Side chains at the interface of an RNase III inhibitor minibinder

The target is an RNase III inhibitor from Deinococcus: MLQLVQGNIAGETSCAVATAANASLVGGGGVDGVIHRAAGPELLRAVRRIGGTPTGTAVVTPAFDLSRQGVRYVIHAVGPVWRGGNAGEAEALAGAYRASLRLAREQGCASVSLPSLSTGVYGYPPEKAAPIAVRTILDDLEHNGDLEVRLVLYGAEMLQTFERALAEAQG

The starting binder is a helical miniprotein of 84 residues: GLENAFEELKELFEDDPDLQDMIDDIEKFFEEMKEELKGNEEVVDRLIDQMAEFLAFQFGEKGKVVEPEEFRKELREMWERIRQ

Predicted starting complex, target first:
């Protein structure tokens, strides 16, 4: 089941919550910044021990202070930097979503909350990213079993962009 | 010019391994992402802004008040050295 939600991903209560991480897992701003602030300093220490993960992949850690709201895991998903669309960005973006869903299932989660990967500082045009995200998630749910997926979007404009992509994928 | 970024701020973090590690990890990030970021000035500027805010927050959690603009300057110098 895929739901589109307008909100702050740090307030989510799904079993797994994904953040928009960078390949070196160094923290930062945007979604990753709000997740690190909510999870507390142990999250940064945990990803430091991992050391990084390639663009188009993801890793998982405990949820630390997010466990106070019922979250068990944080998934650190790495989407691509937008470079105009001819550097494999679409496959890397899809890969990051697929890896996130795989990791949620591997941890035994029945629910996962995901952000819009790469559409922040990495500059992926939302109108191009949204169809990839939606189709990747729907294909995964069809082939790998059901999961409660919440795609959590900051702001009404981003929500509307993803709503259009979902309507097109279902129509 | 300066040989290393963050030299003016070094005394604030030289005895704090967590802060030292953060700065080292950011440098490693720019080194590893160099080819993806070269020529992508808007993305680099936004990354520097976000990392400066993140550093200011993390230093502040340890009682060390540094304005994000000081971190922006140091991160820009770091990137200019790495991109060459």
């Amino acid at each position: 089941m895929l739901q589109l939600v307008q909100g702050n991903i740090a307030g989510e209560t799904s079993c797994a919550v994904a953040t928009a991480a960078n390949a070196s897992l160094v923290g930062g701003g945007g979604v990753d910044g709000v997740i690190h602030r909510a999870a507390g300093p142990e999250l940064l220490r945990a990803v430091r021990r991992i050391g990084g993960t390639p663009t188009g992949t993801a890793v998982v850690t405990p949820a630390f202070d997010l466990s106070r709201q019922g979250v068990r895991y944080v998934i650190h998903a790495v989407g691509p930097v937008w470079r105009g669309g001819n550097a494999g960005e679409a496959e890397a973006l899809a890969g990051a979503y697929r890896a996130s869903l795989r990791l949620a299932r591997e941890q035994g989660c029945a629910s996962v909350s995901l952000p819009s990967l790469s559409t922040g500082v990495y500059g992926y045009p939302p109108e191009k990213a949204a169809p990839i995200a939606v189709r990747t998630i729907l294909d995964d749910l069809e082939h790998n079993g059901d999961l409660e997926v919440r795609l959590v979007l900051y702001g009404a404009e981003m929500l509307q962009t993803f709503e259009r992509a979902l309507a097109e994928a279902q129509g | 010019g300066l040989e290393n970024a963050f030299e003016e701020l070094k005394e604030l973090f030289e005895d704090d391994p967590d802060l030292q590690d953060m700065i080292d990890d950011i440098e490693k990030f720019f080194e590893e992402m160099k080819e993806e970021l070269k020529g992508n000035e808007e993305v680099v500027d936004r990354l520097i802004d976000q990392m400066a805010e993140f550093l200011a927050f993390q230093f502040g959690e340890k009682g060390k008040v540094v304005e994000p603009e000081e971190f922006r300057k140091e991160l820009r110098e770091m990137w200019e050295r790495i991109r060459q």

The site is built largely from target loops. One carries Asn22, Ser24, Val26 and a glycine run from Gly27 to Gly30, while others supply Val81 to Arg83 and Gly120 to Gly123. Target helices add His36, Leu44 and the positively charged Arg37, Arg45 and Arg48. The binder faces this surface with its second and third helices. All structures and changes in binding described here come from computation, not experiment.

The first design makes the substitution D18E in helix 2, where the binder's Asp18 forms a salt bridge with the target's Arg45. The result is a large predicted gain. Glu18 keeps the bridge, and the binder's Ile26 and Met51 now both rest against the target's Val26. The extra methylene may let the charges pair while the helices settle more snugly. This design becomes the current lead, the sequence on which new substitutions are made.

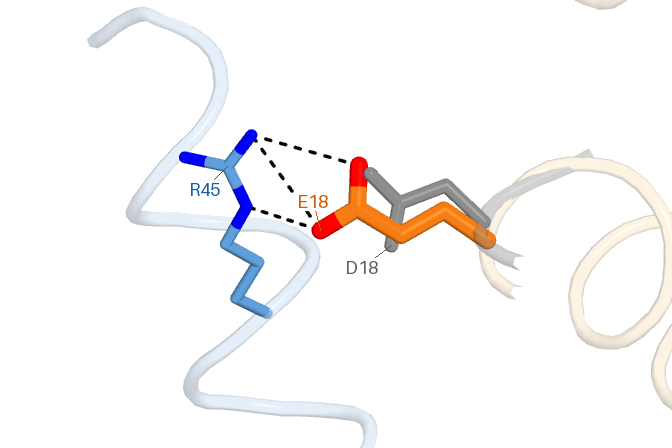
D18E beside the target's Arg45, with the old side chain in gray, the new one in orange and target residues in blue. Here and below, any dashes link polar atoms that lie close in one sampled model; only those that persist from model to model count as bonds in the text.

Next comes D21Q/E35W. The binder's Asp21 lies against the target's Arg48 and pairs with its charge, while Glu35 only grazes the target's Arg83. This design ranks lower than the current lead. Gln21 still touches Arg48 but cannot form the salt bridge, and Trp35 remains peripheral. The lost charge pair is the likelier cause, though the substitutions are not tested separately.

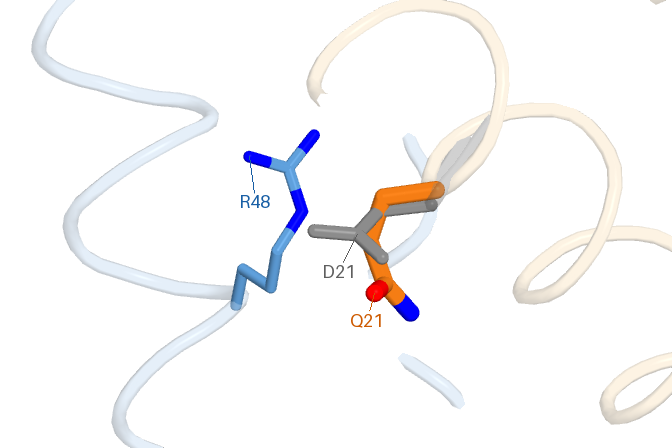
D21Q next to the target's Arg48.

F54H/F57L changes two aromatic residues in helix 3. Phe54 covers the target's Gly27, Gly28, His36 and Leu44, and Phe57 leans on its Arg37. Computed binding goes down sharply. His54 merely brushes Arg37, Leu57 finds no lasting partner, and other binder contacts with the target's Val26 and Leu44 disappear. The smaller, more polar histidine probably cannot replace a phenyl ring against glycine backbone and leucine, although Leu57 may share the blame.

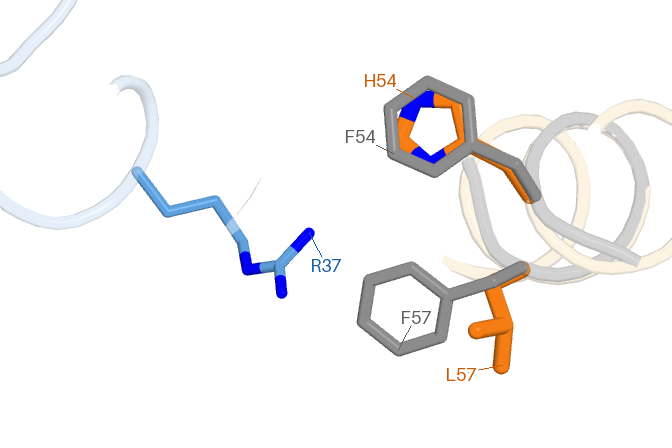
F54H/F57L near the target's Arg37, with the old binder overlaid on the new pose.

In D25Y/Q50L, the outgoing Asp25 touches the target's Val26 and bridges to its Arg48, while Gln50 sits against its Gly29 and Val121. The design is predicted to bind far more weakly. It has no reliable placement on the target, so contacts cannot explain the loss.

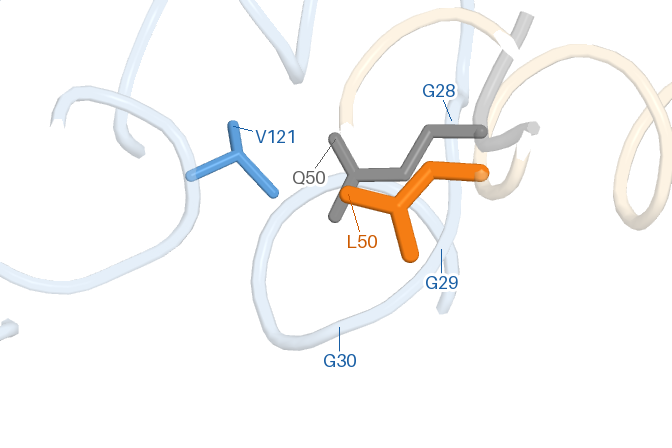
Q50L with the target's Gly28, Gly29, Gly30 and Val121.

F57Y/E74M alters the ring resting on the target's Arg37, along with a helix 4 glutamate that has no stable target contact. The ranking is essentially unchanged, and the current lead stays. Tyr57 lies on Arg37 as phenylalanine does, suggesting that the hydroxyl adds little. The binder's Met51 slips off the target's Val26 without evident cost.

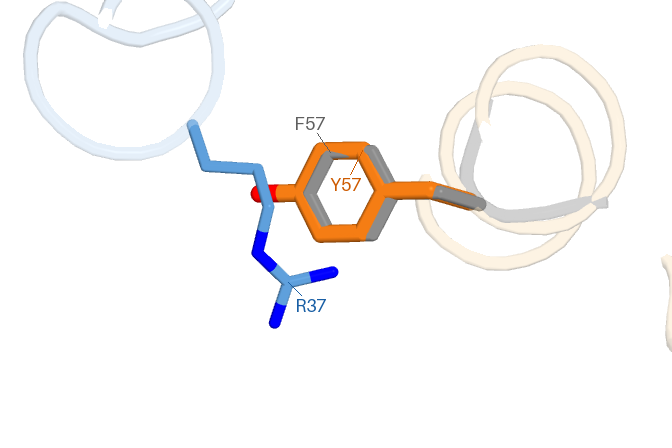
F57Y beside the target's Arg37.

M22L/M51Q replaces two binder methionines: Met22 touches the target's Leu44, and Met51 its Val26. This design ranks higher and becomes the current lead. Leu22 keeps the Leu44 contact, the binder's Gln58 joins it there, and Gln51 hydrogen bonds to the backbone of the target's Gly27. Glycine leaves its backbone accessible to polar partners, so that bond is a plausible source of the gain, but Leu22 could also contribute.

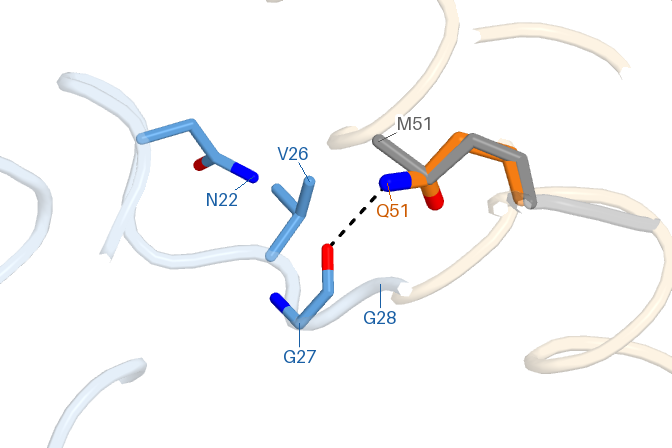
M51Q among the target's Asn22, Val26, Gly27 and Gly28.

F29L swaps out a helix 2 ring that spans the target's Asn22, Ser24 and Val26. The outcome is a predicted loss, and the design is set aside. Leu29 reaches Asn22 and Ser24 but not Val26, perhaps because it covers less surface. Nearby, the binder's Met33 replaces Leu47 against the target's Tyr122, and its Leu22 leaves the target's Leu44.

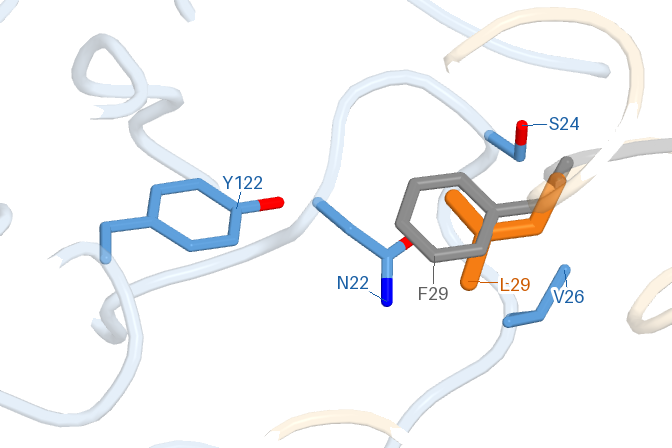
F29L with the target's Asn22, Ser24, Val26 and Tyr122.

F29L/Q50S combines that same substitution with a shortening of Gln50, which lies against the target's Gly29 and Val121. Computed binding goes up, and both substitutions enter the current lead. Leu29 touches the same residues as in the previous design, but Ser50 hydrogen bonds to the backbone of Gly29 through both its side chain and its own backbone. The binder's Glu36 also meets the target's Val81. Since F29L alone is a loss, the gain in this background traces to Q50S. Serine probably lets helix 3 approach the glycine loop closely enough for the main chains to pair.

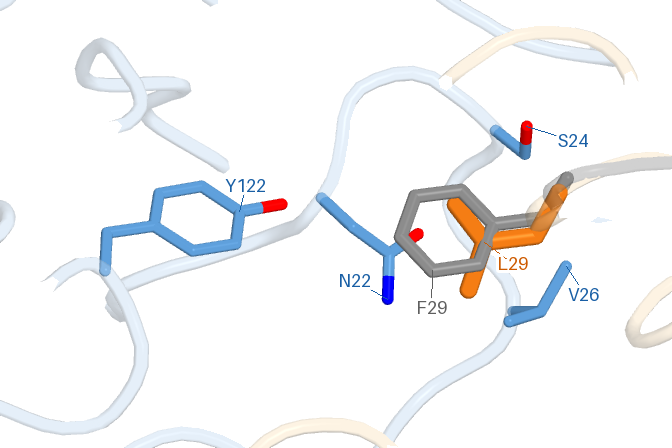
F29L, here made together with Q50S, beside the target's Asn22, Ser24, Val26 and Tyr122.

E35P/F57W changes Glu35, on the fringe of the target's Arg83, and Phe57, against its Arg37. Predicted binding holds about level, so neither is kept. Trp57 extends onto the target's His36 as well as Arg37, and Pro35 stays marginal. The extra coverage brings no apparent benefit in this pairing.

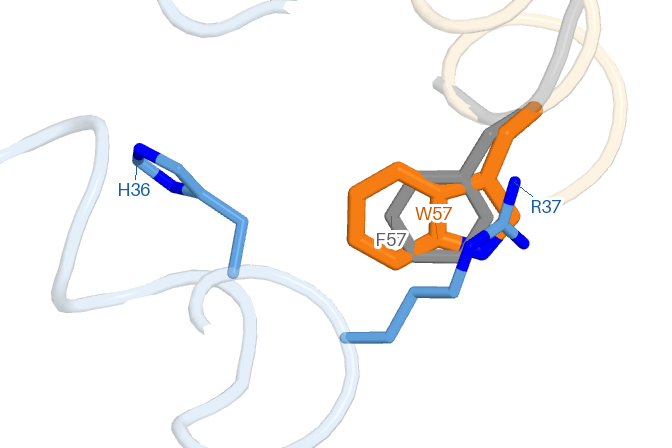
F57W with the target's His36 and Arg37.

E7D/E35P tries the same proline with a substitution at Glu7, a helix 1 residue outside the interface. The design ranks about even with the current lead, which stands. Asp7 has no lasting target contact, and Pro35 only skims the target's Arg83. Proline often disrupts helices, but no net penalty shows here.

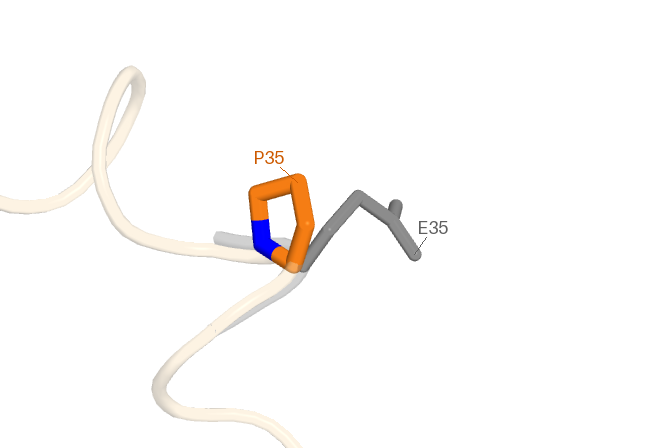
E35P, with no target residue near enough to draw.

D25Y/L29K replaces Asp25, partner to the target's Val26 and Arg48, and Leu29, which touches its Asn22 and Ser24. A large predicted loss follows. Tyr25 lies against the target's Val26, Arg48 and Gly51, hydrogen bonding to the Gly51 backbone, and Lys29 adds a Val26 contact. However, the salt bridge from position 25 is gone, as is one that the current lead makes between its Glu53 and the target's Arg37. Removing an acid and adding a base near an arginine-rich surface probably outweighs the new contacts.

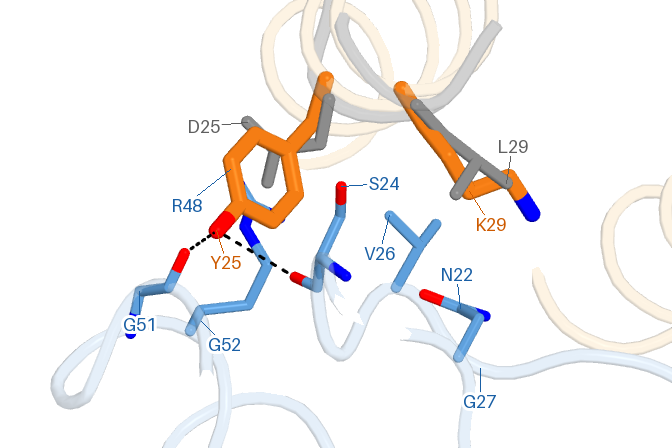
D25Y/L29K among the target's Asn22, Ser24, Val26, Gly27, Arg48, Gly51 and Gly52.

S50L changes only the serine bonded to the target's Gly29. It ranks far lower, and its position on the target cannot be modelled with confidence. Leucine has no hydroxyl, and its branched bulk may hold helix 3 away from the loop. That would also fit the earlier result for D25Y/Q50L.

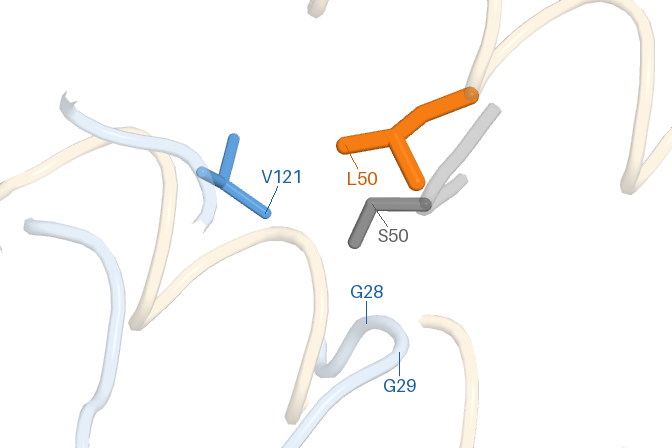
S50L overlaid on the earlier design's pose, with the target's Gly28, Gly29 and Val121.

E18W/S50T exchanges the glutamate paired with the target's Arg45 and the serine bonded to its Gly29. The design is predicted to bind much more weakly. Trp18 spreads over the target's Leu44, Arg45 and Arg48 with no salt bridge, while Thr50 touches its Gly29 and Val121 without serine's hydrogen bonds. The binder's Ile26 and Glu53 lose their partners too. Packing seems a poor trade for these polar interactions, though either substitution could dominate.

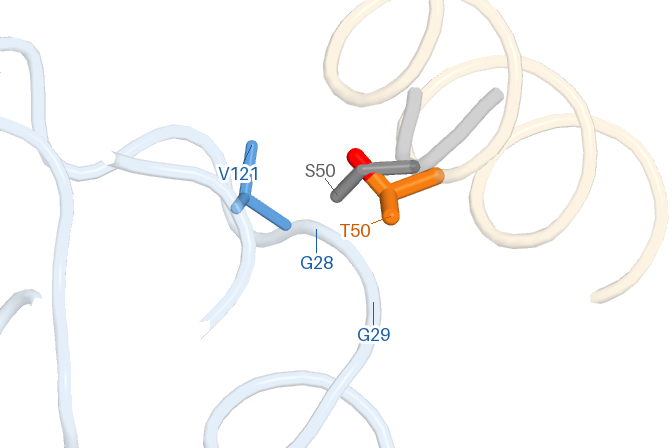
S50T beside the target's Gly28, Gly29 and Val121.

M33Q/P68E alters Met33, which rests on the target's Tyr122, and Pro68, off the interface in helix 4. Computed binding hardly moves, and the current lead is retained. Gln33 hydrogen bonds to Tyr122, apparently an even exchange for methionine's nonpolar contact.

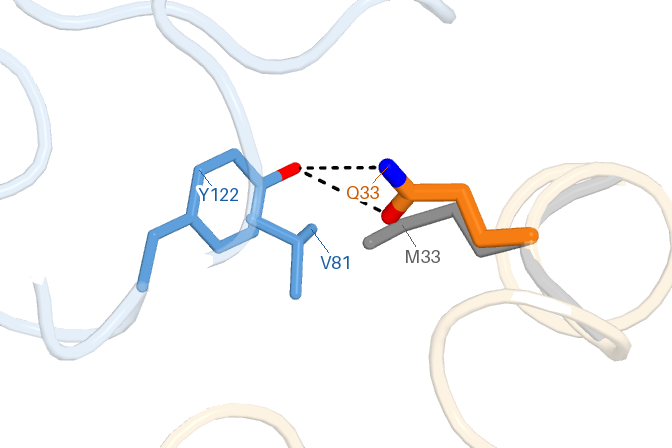
M33Q with the target's Val81 and Tyr122.

M33Q/R81K repeats that substitution alongside one at the binder's Arg81, another helix 4 residue without a regular target partner. Again the ranking is about the same, and nothing is carried forward. The hydrogen bond to Tyr122 recurs while Lys81 stays uninvolved, supporting the idea that position 33 accepts either kind of contact.

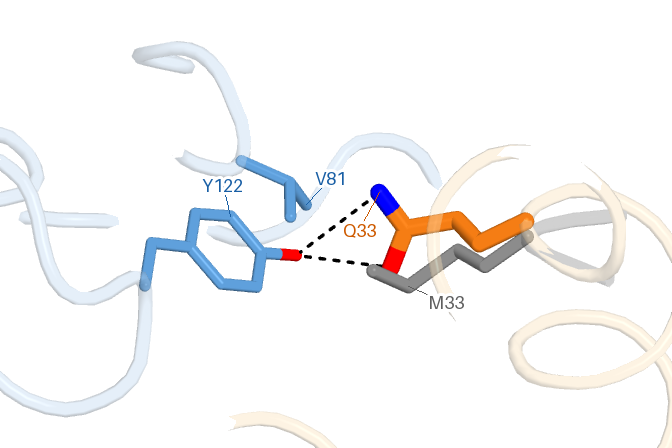
M33Q, here made together with R81K, near the target's Val81 and Tyr122.

S50N/E53Y replaces the serine bonded to the target's Gly29 and the glutamate bridging to its Arg37. This design ranks lower. Asn50 touches the target's Gly29 and Val121 without the hydrogen bonds, and Tyr53 makes no persistent contact. Either missing interaction could account for the drop.

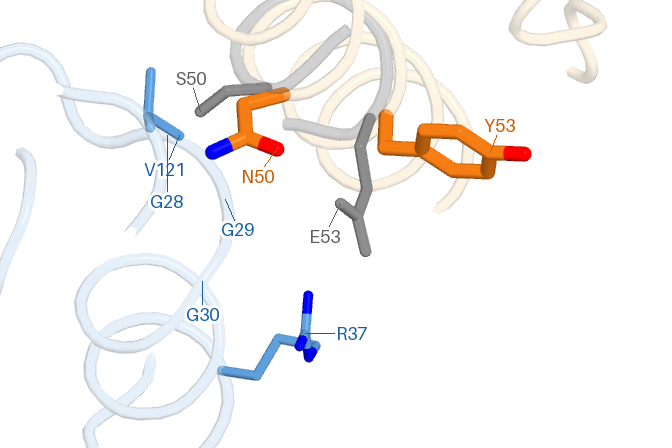
S50N/E53Y with the target's Gly28, Gly29, Gly30, Arg37 and Val121.

The best design overall carries D18E/M22L/F29L/Q50S/M51Q, has a confidently modelled interface and is predicted to bind far more tightly than the start: GLENAFEELKELFEDDPELQDLIDDIEKLFEEMKEELKGNEEVVDRLIDSQAEFLAFQFGEKGKVVEPEEFRKELREMWERIRQ

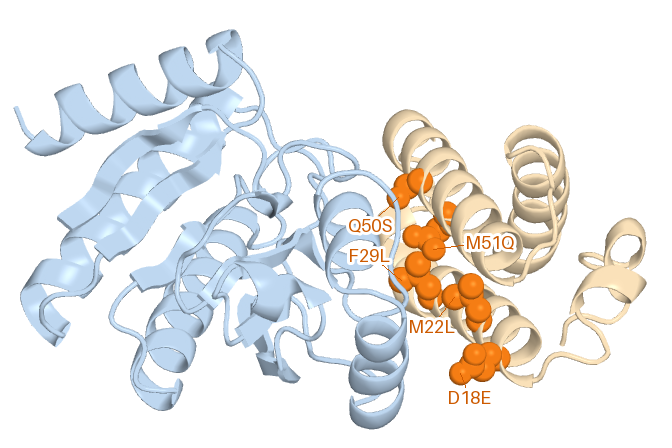
The final complex, with the target in pale blue, the binder in pale orange and side chains that differ from the start as orange spheres.

Against this target, the predictions favor acidic binder residues opposite the arginines: Glu18 for Arg45, Asp21 and Asp25 for Arg48, and Glu53 for Arg37. Along the target's glycine loop they favor hydrogen bonds to backbone, most clearly from the binder's Ser50 and probably from Gln51, with Phe54 providing a broad nonpolar face alongside. Binder position 57 appears to accept phenylalanine, tyrosine or tryptophan, and position 33 methionine or glutamine. Leu29 is carried along with Ser50, but phenylalanine ranks higher in the only direct comparison.

The predictions argue against leucine at binder position 50. Less directly, since the evidence comes from paired substitutions, they also disfavor threonine or asparagine there, replacing the phenylalanines at 54 and 57 with smaller residues, and giving up a salt bridge for extra packing.